# Substitutions in a minibinder against a Corynebacterium sigma factor

The target was an RNA polymerase sigma factor from Corynebacterium.

Target sequence: MVGGIADPCVGIVEHASCSDDQLVTLYLEGNGQAFHEITRRHYKKLWWLAKKYTQSATDADDIMQESLLKASHSLHRYRRDAALSTWLYKLVANTAYDYVHRRRERNFILVDDYHEAAIASGHPSSHDPLDAHETTMSVSRAVQQLAPDQRTAIELVDIMGYDINLAAAITGVKPGTIKSRRARAKTQLQAMLEPLMTDN

Starting binder: PVRLTVASLEAALEERRAWARQADDVWLRIKARMGDRPEIVAKAEARFRSVADAIEEDIDYLEYLLPRARERERRRR

Folding the sequences together gives this model.
Amino acid sequence: MVGGIADPCVGIVEHASCSDDQLVTLYLEGNGQAFHEITRRHYKKLWWLAKKYTQSATDADDIMQESLLKASHSLHRYRRDAALSTWLYKLVANTAYDYVHRRRERNFILVDDYHEAAIASGHPSSHDPLDAHETTMSVSRAVQQLAPDQRTAIELVDIMGYDINLAAAITGVKPGTIKSRRARAKTQLQAMLEPLMTDN
Amino acid sequence: PVRLTVASLEAALEERRAWARQADDVWLRIKARMGDRPEIVAKAEARFRSVADAIEEDIDYLEYLLPRARERERRRR
């Protein structure tokens, strides 16, 4: 029946006897509990996949929550030309890669040198997770103050994630030029940010 | 990791929306520079789409969590 008023597979035991294809059909017809059974069947294997991309069980849990939310909104796009486990596997792997990639790329420019300085100072920088992220505001301002070519190199390589050769092709310069602009940009950013990190 | 308070979820959501605007701005600027070079445009656009999609998926997730956090805090009052 429409709106999930009638559920031909009622209860966990009844859903447990349904195939993945049957559960997908039930979910798309409005049976929200069918997604719980899909989640239950696949969670452990997908969690270990997410854990493979991260070193933290907490991050793996976050990746799984993001992935399952995405799956719940995207399941109508599952074409059934492969197993549901394969479709979920790719969704989790992409989510995990982007989760780690976004953190690594944005923090790699700034946090390696900032984190090292904070550790050397002995200042307790980990009291609040928001404190660990607060350099982003100052970094964004520092990036805006870079010379245009240096700013563009950082934006293409470190923010957008283009490889050096593609960034060179986009800008019409040699790959070595992108490398040198990026290196000088990082030196300038360190110089701009070092006084702010030592004000405490 | 995003904490599950209303304040932290709102801050994370605004941060993701700012990232989306920055990515769009960068894309518009580089698109104009590439001109009519289909092979370079295709590669750069595919990467931009991957970045934009990842940010939008984060926004969707945060928008899912936010009303649940608001309801939890409302009931504590």
């Amino acid at each position: 029946m429409v709106g999930g008023i009638a559920d031909p597979c009622v209860g966990i035991v009844e859903h447990a006897s349904c195939s993945d294809d049957q559960l997908v059909t039930l979910y798309l017809e409005g049976n929200g509990q069918a997604f719980h059974e899909i989640t239950r069947r696949h969670y452990k294997k997908l969690w270990w996949l997410a854990k493979k991309y991260t070193q933290s069980a907490t991050d793996a849990d976050d990746i799984m929550q993001e992935s399952l939310l995405k799956a719940s909104h995207s399941l109508h796009r599952y074409r059934r030309d492969a197993a549901l486990s394969t479709w979920l596997y790719k969704l989790v792997a992409n989510t995990a890669y982007d989760y780690v990639h976004r953190r690594r790329e944005r923090n790699f420019i700034l946090v390696d040198d900032y984190h090292e300085a904070a550790i050397a100072s002995g200042h307790p920088s980990s009291h609040d997770p928001l404190d660990a992220h607060e350099t982003t505001m100052s970094v964004s301002r520092a990036v805006q103050q870079l010379a245009p070519d240096q700013r563009t190199a950082i934006e293409l390589v470190d923010i957008m994630g283009y490889d050096i050769n593609l960034a060179a092709a986009i800008t019409g310069v040699k790959p070595g030029t992108i490398k040198s602009r990026r290196a000088r940009a990082k030196t300038q950013l360190q110089a701009m940010l070092e006084p702010l990190m030592t004000d405490n | 990791p995003v904490r599950l308070t209303v304040a932290s979820l709102e801050a994370a959501l605004e941060e993701r929306r700012a990232w989306a605007r920055q990515a769009d701005d960068v894309w518009l600027r580089i698109k104009a520079r590439m001109g009519d070079r289909p092979e370079i445009v295709a590669k750069a656009e595919a990467r931009f789409r991957s970045v934009a999609d990842a940010i939008e998926e984060d926004i969707d997730y945060l928008e899912y969590l936010l009303p649940r956090a608001r309801e939890r805090e409302r009931r504590r009052r």

All structures and binding effects here were predicted computationally, and none was measured.

## Mutant 1: Lys43Leu

Lys43 lay in the binder's second helix, with no assignable contacts because the starting design could not be placed reliably. Introducing Lys43Leu left predicted affinity about the same. Placement remained uncertain, and the substitution was dropped.

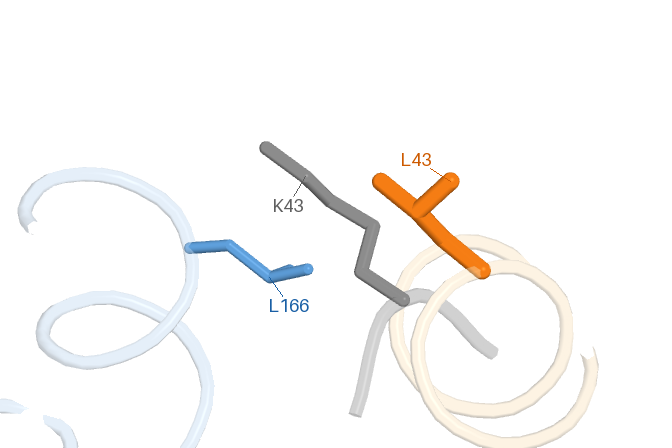
Lys43Leu, with the old side chain gray, the new one orange and target Leu166 blue. Dashes in these pictures mark polar contacts in a single prediction; the text follows the consensus of the predictions, so the two can differ.

## Mutant 2: Tyr61Ile

Tyr61Ile removed a ring farther along that helix, again with no known partners. It appeared to leave modelled binding unaffected. No dependable orientation emerged, and the parent sequence stayed.

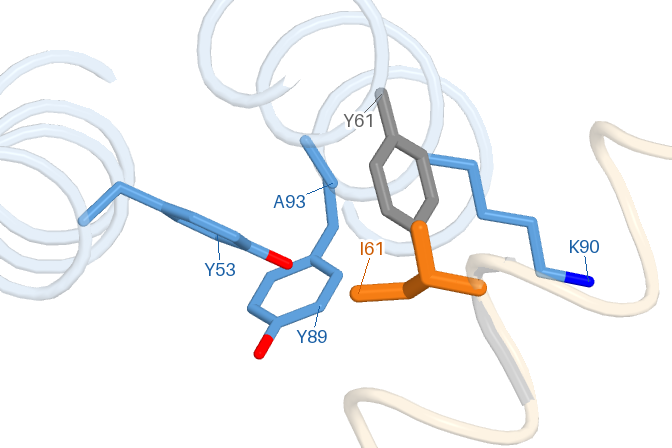
Tyr61Ile, with the old binder overlaid on the new pose and target Tyr53, Tyr89, Lys90 and Ala93.

## Mutant 3: Ala44Tyr

Ala44Tyr enlarged a second-helix residue whose contacts were likewise undefined. It lowered predicted affinity and was discarded. Crowding was conceivable, but there was no trustworthy complex to show it.

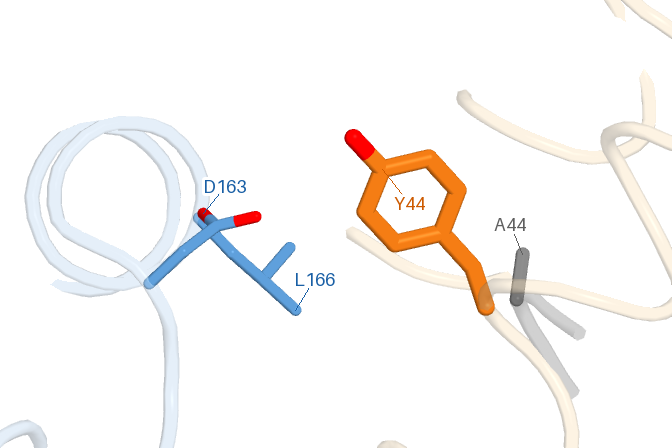
Ala44Tyr with target Asp163 and Leu166, the old binder superposed on the new pose.

## Mutant 4: Arg47Leu/Phe48Ala/Ser50Val/Glu57Gln

These substitutions removed two charges, a ring and a hydroxyl from the still unplaced second helix. The variant showed reduced predicted binding and was set aside. With its docking also unresolved, no single substitution could be blamed.

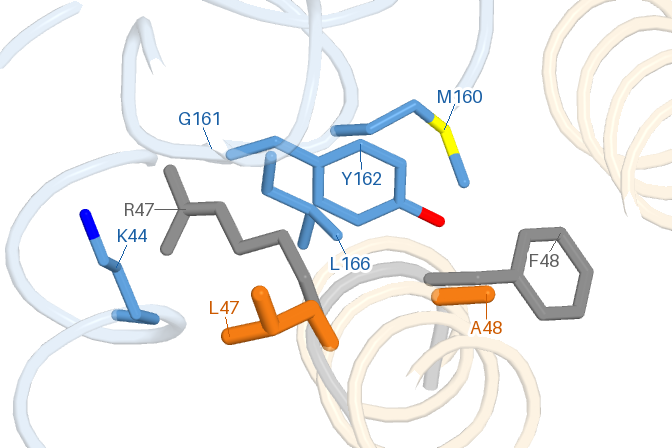
Arg47Leu/Phe48Ala with target Met160, Tyr162 and Leu166, the old binder overlaid on the new pose.

## Mutant 5: Phe48Tyr

Phe48Tyr added a hydroxyl to a second-helix ring with no established partner. Introducing it raised predicted affinity, giving a new parent sequence. The binder now docked credibly, with Tyr48 against target Met160. Aromatic rings pack well on methionine, but phenylalanine could do so too, so this contact did not explain the hydroxyl's benefit.

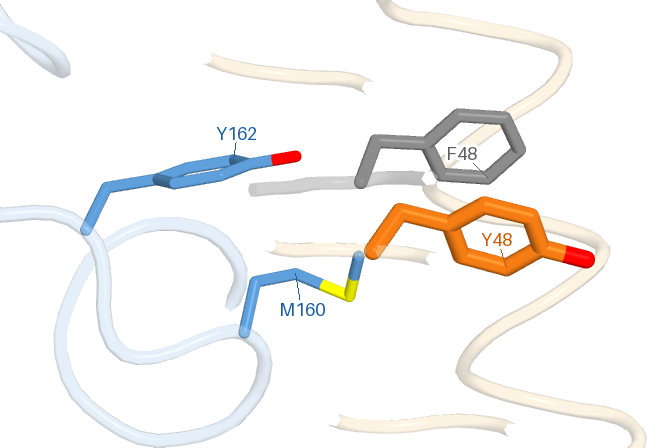
Phe48Tyr with target Met160 and Tyr162.

## Mutant 6: Leu4Arg

Leu4Arg put a charge in the binder's N-terminal loop, where leucine had made no persistent target contact. It appeared to enhance modelled binding and was carried forward.

Arg4 found no stable partner either, but the binder shifted. Its Trp19 met target Phe108, its Asp53 met target Arg79, and its Arg37 hydrogen-bonded to the backbone of target Ile170. The benefit was probably indirect.

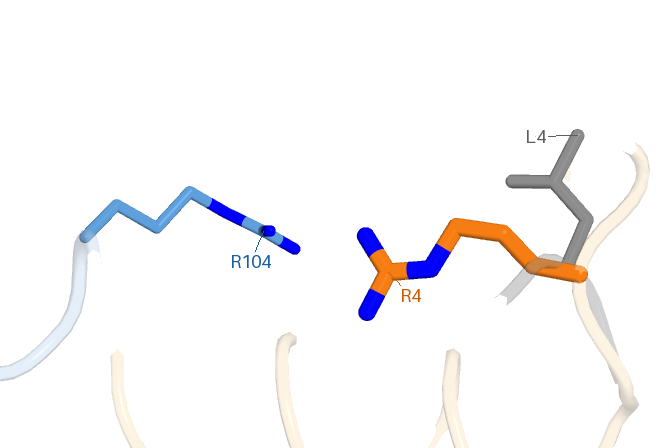
Leu4Arg with target Arg104, the old binder superposed on the new pose.

## Mutant 7: Val2Pro/Arg16Lys/Glu57Ile/Tyr64Phe

Loop residue Val2 had no regular partner, while first-helix Arg16 pressed against the like-charged target Arg104. In the second helix, Glu57 touched target Ser74 and hydrogen-bonded to target Trp87, and Tyr64 lay on target Leu69 and His73. Together the substitutions raised predicted affinity, and all entered the parent sequence.

Ile57 nestled among target Lys70, Ser74, Trp87 and Leu91, and Lys16 formed a salt bridge with target Asp98. Phe64 kept the tyrosine's partners, and Pro2 remained free. The binder moved again, bringing its Glu15 to target Ser140 and its Trp19 onto target Val139 and Ser140, at the cost of its Arg37 hydrogen bonds and Asp53 packing. Better hydrophobic burial and relief of repulsion were both plausible, but could not be separated.

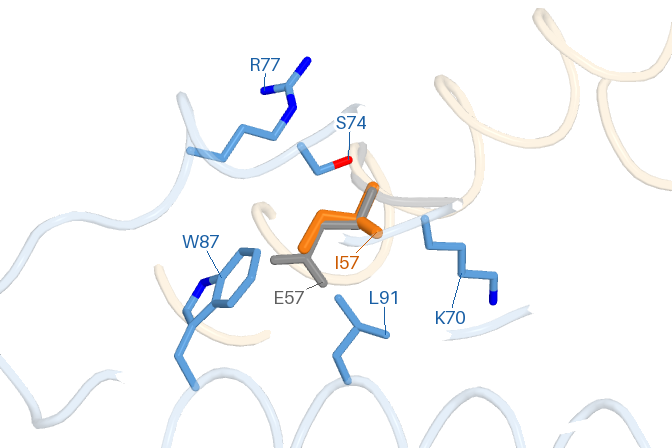
Glu57Ile with target Lys70, Ser74, Arg77, Trp87 and Leu91.

## Mutant 8: Gln22Ile

Gln22, in the first helix, hydrogen-bonded to target Gln144 and Glu155 and touched target Ile159. The Gln22Ile variant showed greatly improved predicted binding and became the parent sequence.

Ile22 simply rested against target Glu155, but its neighbours gained. Binder Trp19 reached target Val143, while binder Glu15 packed against target Ser140 and hydrogen-bonded to the backbone of target Val139. A compact nonpolar side chain may have let the helix seat more closely, outweighing hydrogen bonds for which water also competes.

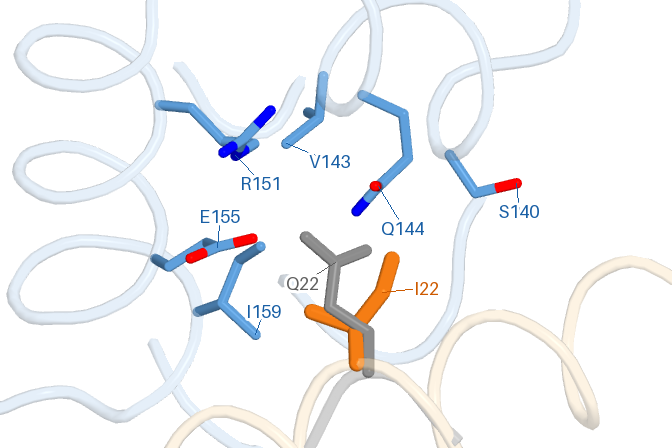
Gln22Ile with target Ser140, Val143, Gln144, Glu155 and Ile159.

## Mutant 9: Val51Met

Second-helix Val51 sat against target Met160. Introducing Val51Met lowered predicted affinity, so valine stayed. Methionine reached target Ile159 as well, and binder Arg47 picked up target Gly161. These added contacts did not explain the loss, though immobilizing a longer, flexible side chain may have cost more than it returned.

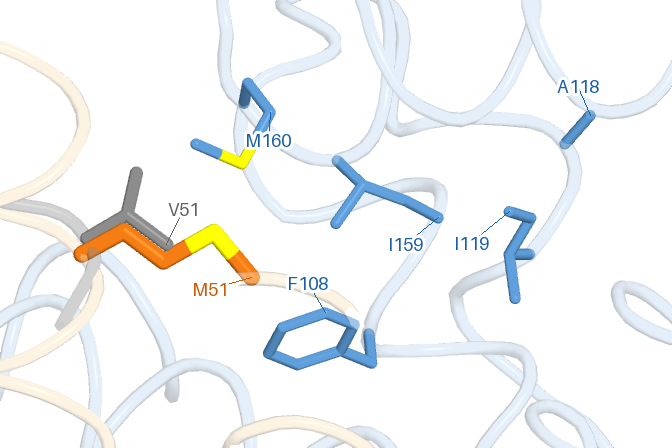
Val51Met with target Phe108, Ile159 and Met160.

## Mutant 10: Glu15Tyr

Glu15Tyr replaced a first-helix carboxylate that hydrogen-bonded to target Ser138 and Ser140 and to the backbone of target Val139 and Ser140. It appeared to impair modelled binding severely and was rejected.

Tyr15 lay instead against target Glu105 and Thr136. Binder Ile22 gained target Ile159, but binder Trp19 lost target Ser140 and Val143. Glutamate had probably anchored this helix by accepting hydrogen bonds from hydroxyls and backbone amides at the start of a target helix.

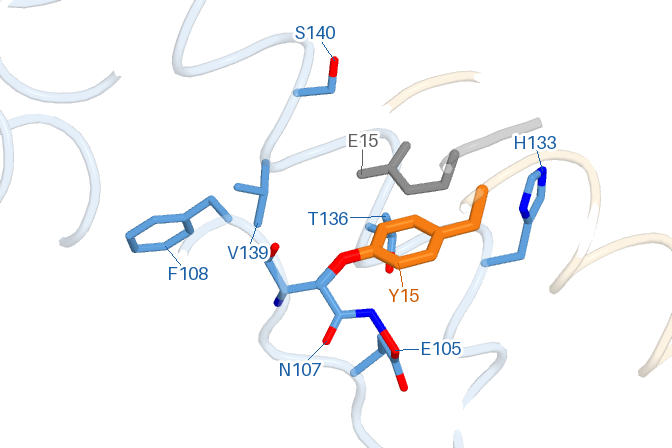
Glu15Tyr with target Glu105, Thr136, Val139 and Ser140.

## Mutant 11: Ser8Tyr

Ser8, early in the first helix, had no lasting contact with the target. Ser8Tyr left predicted affinity essentially unchanged and was not kept. The ring found no partner either, which probably explained the indifference, and a new salt bridge from binder Arg4 to target Glu66 brought no evident gain.

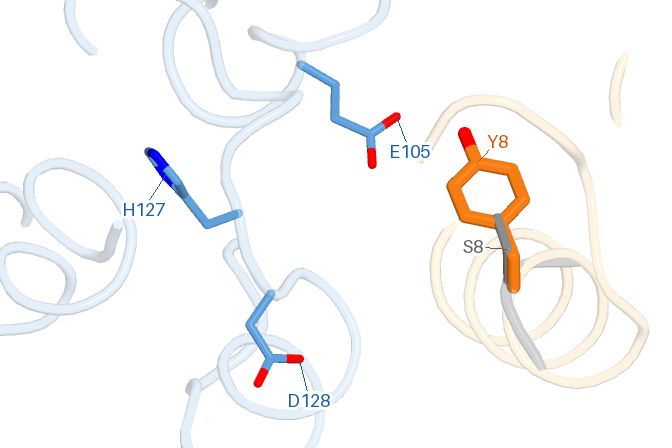
Ser8Tyr with target Glu105, His127 and Asp128.

## Mutant 12: Arg29Glu

Arg29Glu reversed a first-helix charge that was paired with target Glu155. The variant showed roughly unchanged predicted binding, and arginine was retained. Glu29 made no consistent contact, suggesting that the salt bridge had been worth little, as is common when such pairs are exposed to water.

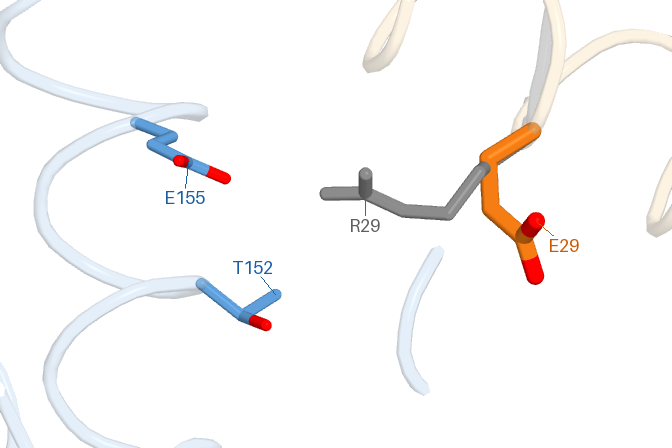
Arg29Glu with target Thr152 and Glu155.

## Mutant 13: Met34His/Ile55Leu/Glu56Gln/Tyr61Phe

Loop residue Met34 touched target Ile170. In the second helix, Ile55 had no stable partner, Glu56 formed a salt bridge with target Arg77, and Tyr61 covered target Glu66, Leu69 and Lys70. Introducing all four substitutions kept predicted affinity about level, and the parent sequence stood.

His34, Gln56 and Phe61 preserved the packing, and Leu55 remained unengaged. The salt bridge disappeared, while His34 gained a hydrogen bond to the backbone of target Ile170. The effects may have been small or may have cancelled.

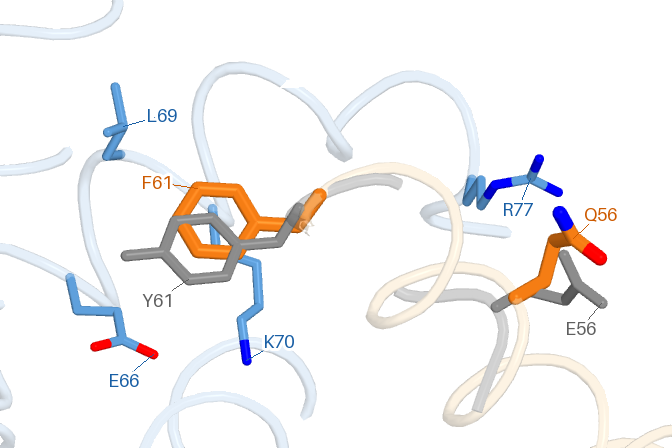
Glu56Gln/Tyr61Phe with target Glu66, Leu69, Lys70 and Arg77.

## Mutant 14: Glu15Leu

Glu15Leu put an aliphatic side chain in place of the glutamate bonded to target Ser138, Val139 and Ser140. It appeared to weaken modelled binding and was dropped. Leu15 touched target Glu105, and binder Ile22 again gained target Ile159. As with tyrosine, the hydrogen bonds were gone, implicating the missing carboxylate rather than aromatic bulk alone.

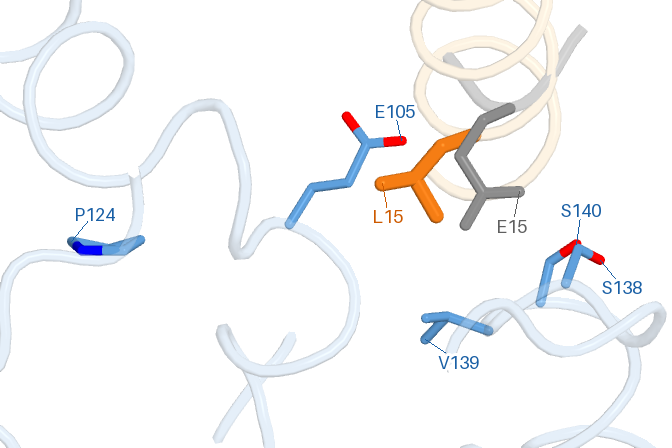
Glu15Leu with target Glu105, Ser138, Val139 and Ser140.

## Mutant 15: Arg33Glu/Tyr48Arg/Arg49Glu/Glu56Ala

First-helix Arg33 hydrogen-bonded to the backbone of target Ile170 and touched target Thr171. In the second helix, Tyr48 lay on target Met160, Arg49 was near the like-charged target Arg79, and Glu56 paired with target Arg77. The combined substitutions lowered predicted affinity and were not adopted.

Glu33 only grazed the old partners, and Glu49 scarcely reached target Arg79. Arg48 and Ala56 still packed, but without the ring or the salt bridge. Those losses probably outweighed the relieved repulsion and new contacts from binder Ile22 and Arg37, although no one substitution was isolated.

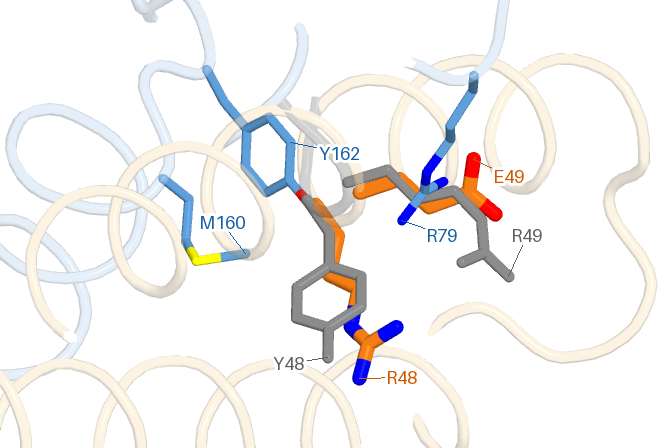
Tyr48Arg/Arg49Glu with target Arg79, Met160 and Tyr162.

## What the target wants from a binder

The best design was mutant 8, predicted to bind far better than the start through a confidently modelled interface. It carried Val2Pro/Leu4Arg/Arg16Lys/Gln22Ile/Phe48Tyr/Glu57Ile/Tyr64Phe.

Final binder: PPRRTVASLEAALEEKRAWARIADDVWLRIKARMGDRPEIVAKAEARYRSVADAIEIDIDYLEFLLPRARERERRRR

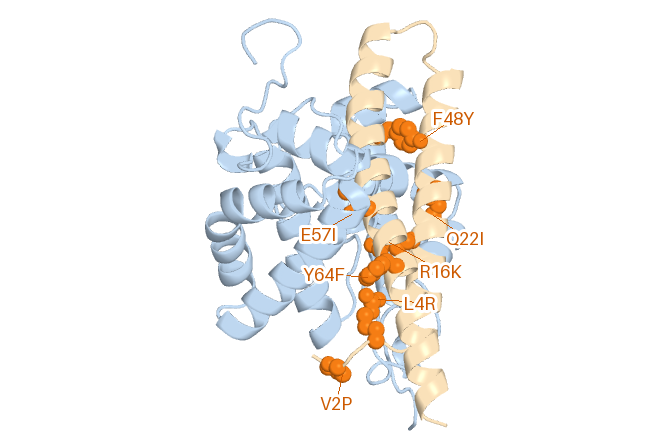
The final complex, with the target pale blue, the binder pale orange and substituted side chains as orange spheres.

On the binder's first helix, the predictions favored glutamate at 15 to hydrogen-bond with target Ser138 through Ser140, and isoleucine at 22. Between them, binder Trp19, never itself varied, covered a hydrophobic patch including target Val139, Val143 and Ile159.

On the second helix, they favored tyrosine at 48 and compact valine at 51 around target Met160. Isoleucine at 57, against target Trp87 and Leu91, was supported only as part of a group, as was lysine at 16. Rings at 61 and 64 covered target Leu69 without apparently needing hydroxyls. In the N-terminal loop, arginine at 4 seemed to help indirectly.

The predictions argued against trading the binder's Glu15 for a hydrophobic side chain, lengthening Val51 to methionine or, with less structural support, putting tyrosine at 44. They gave little reason to chase peripheral salt bridges or extra contacts for their own sake.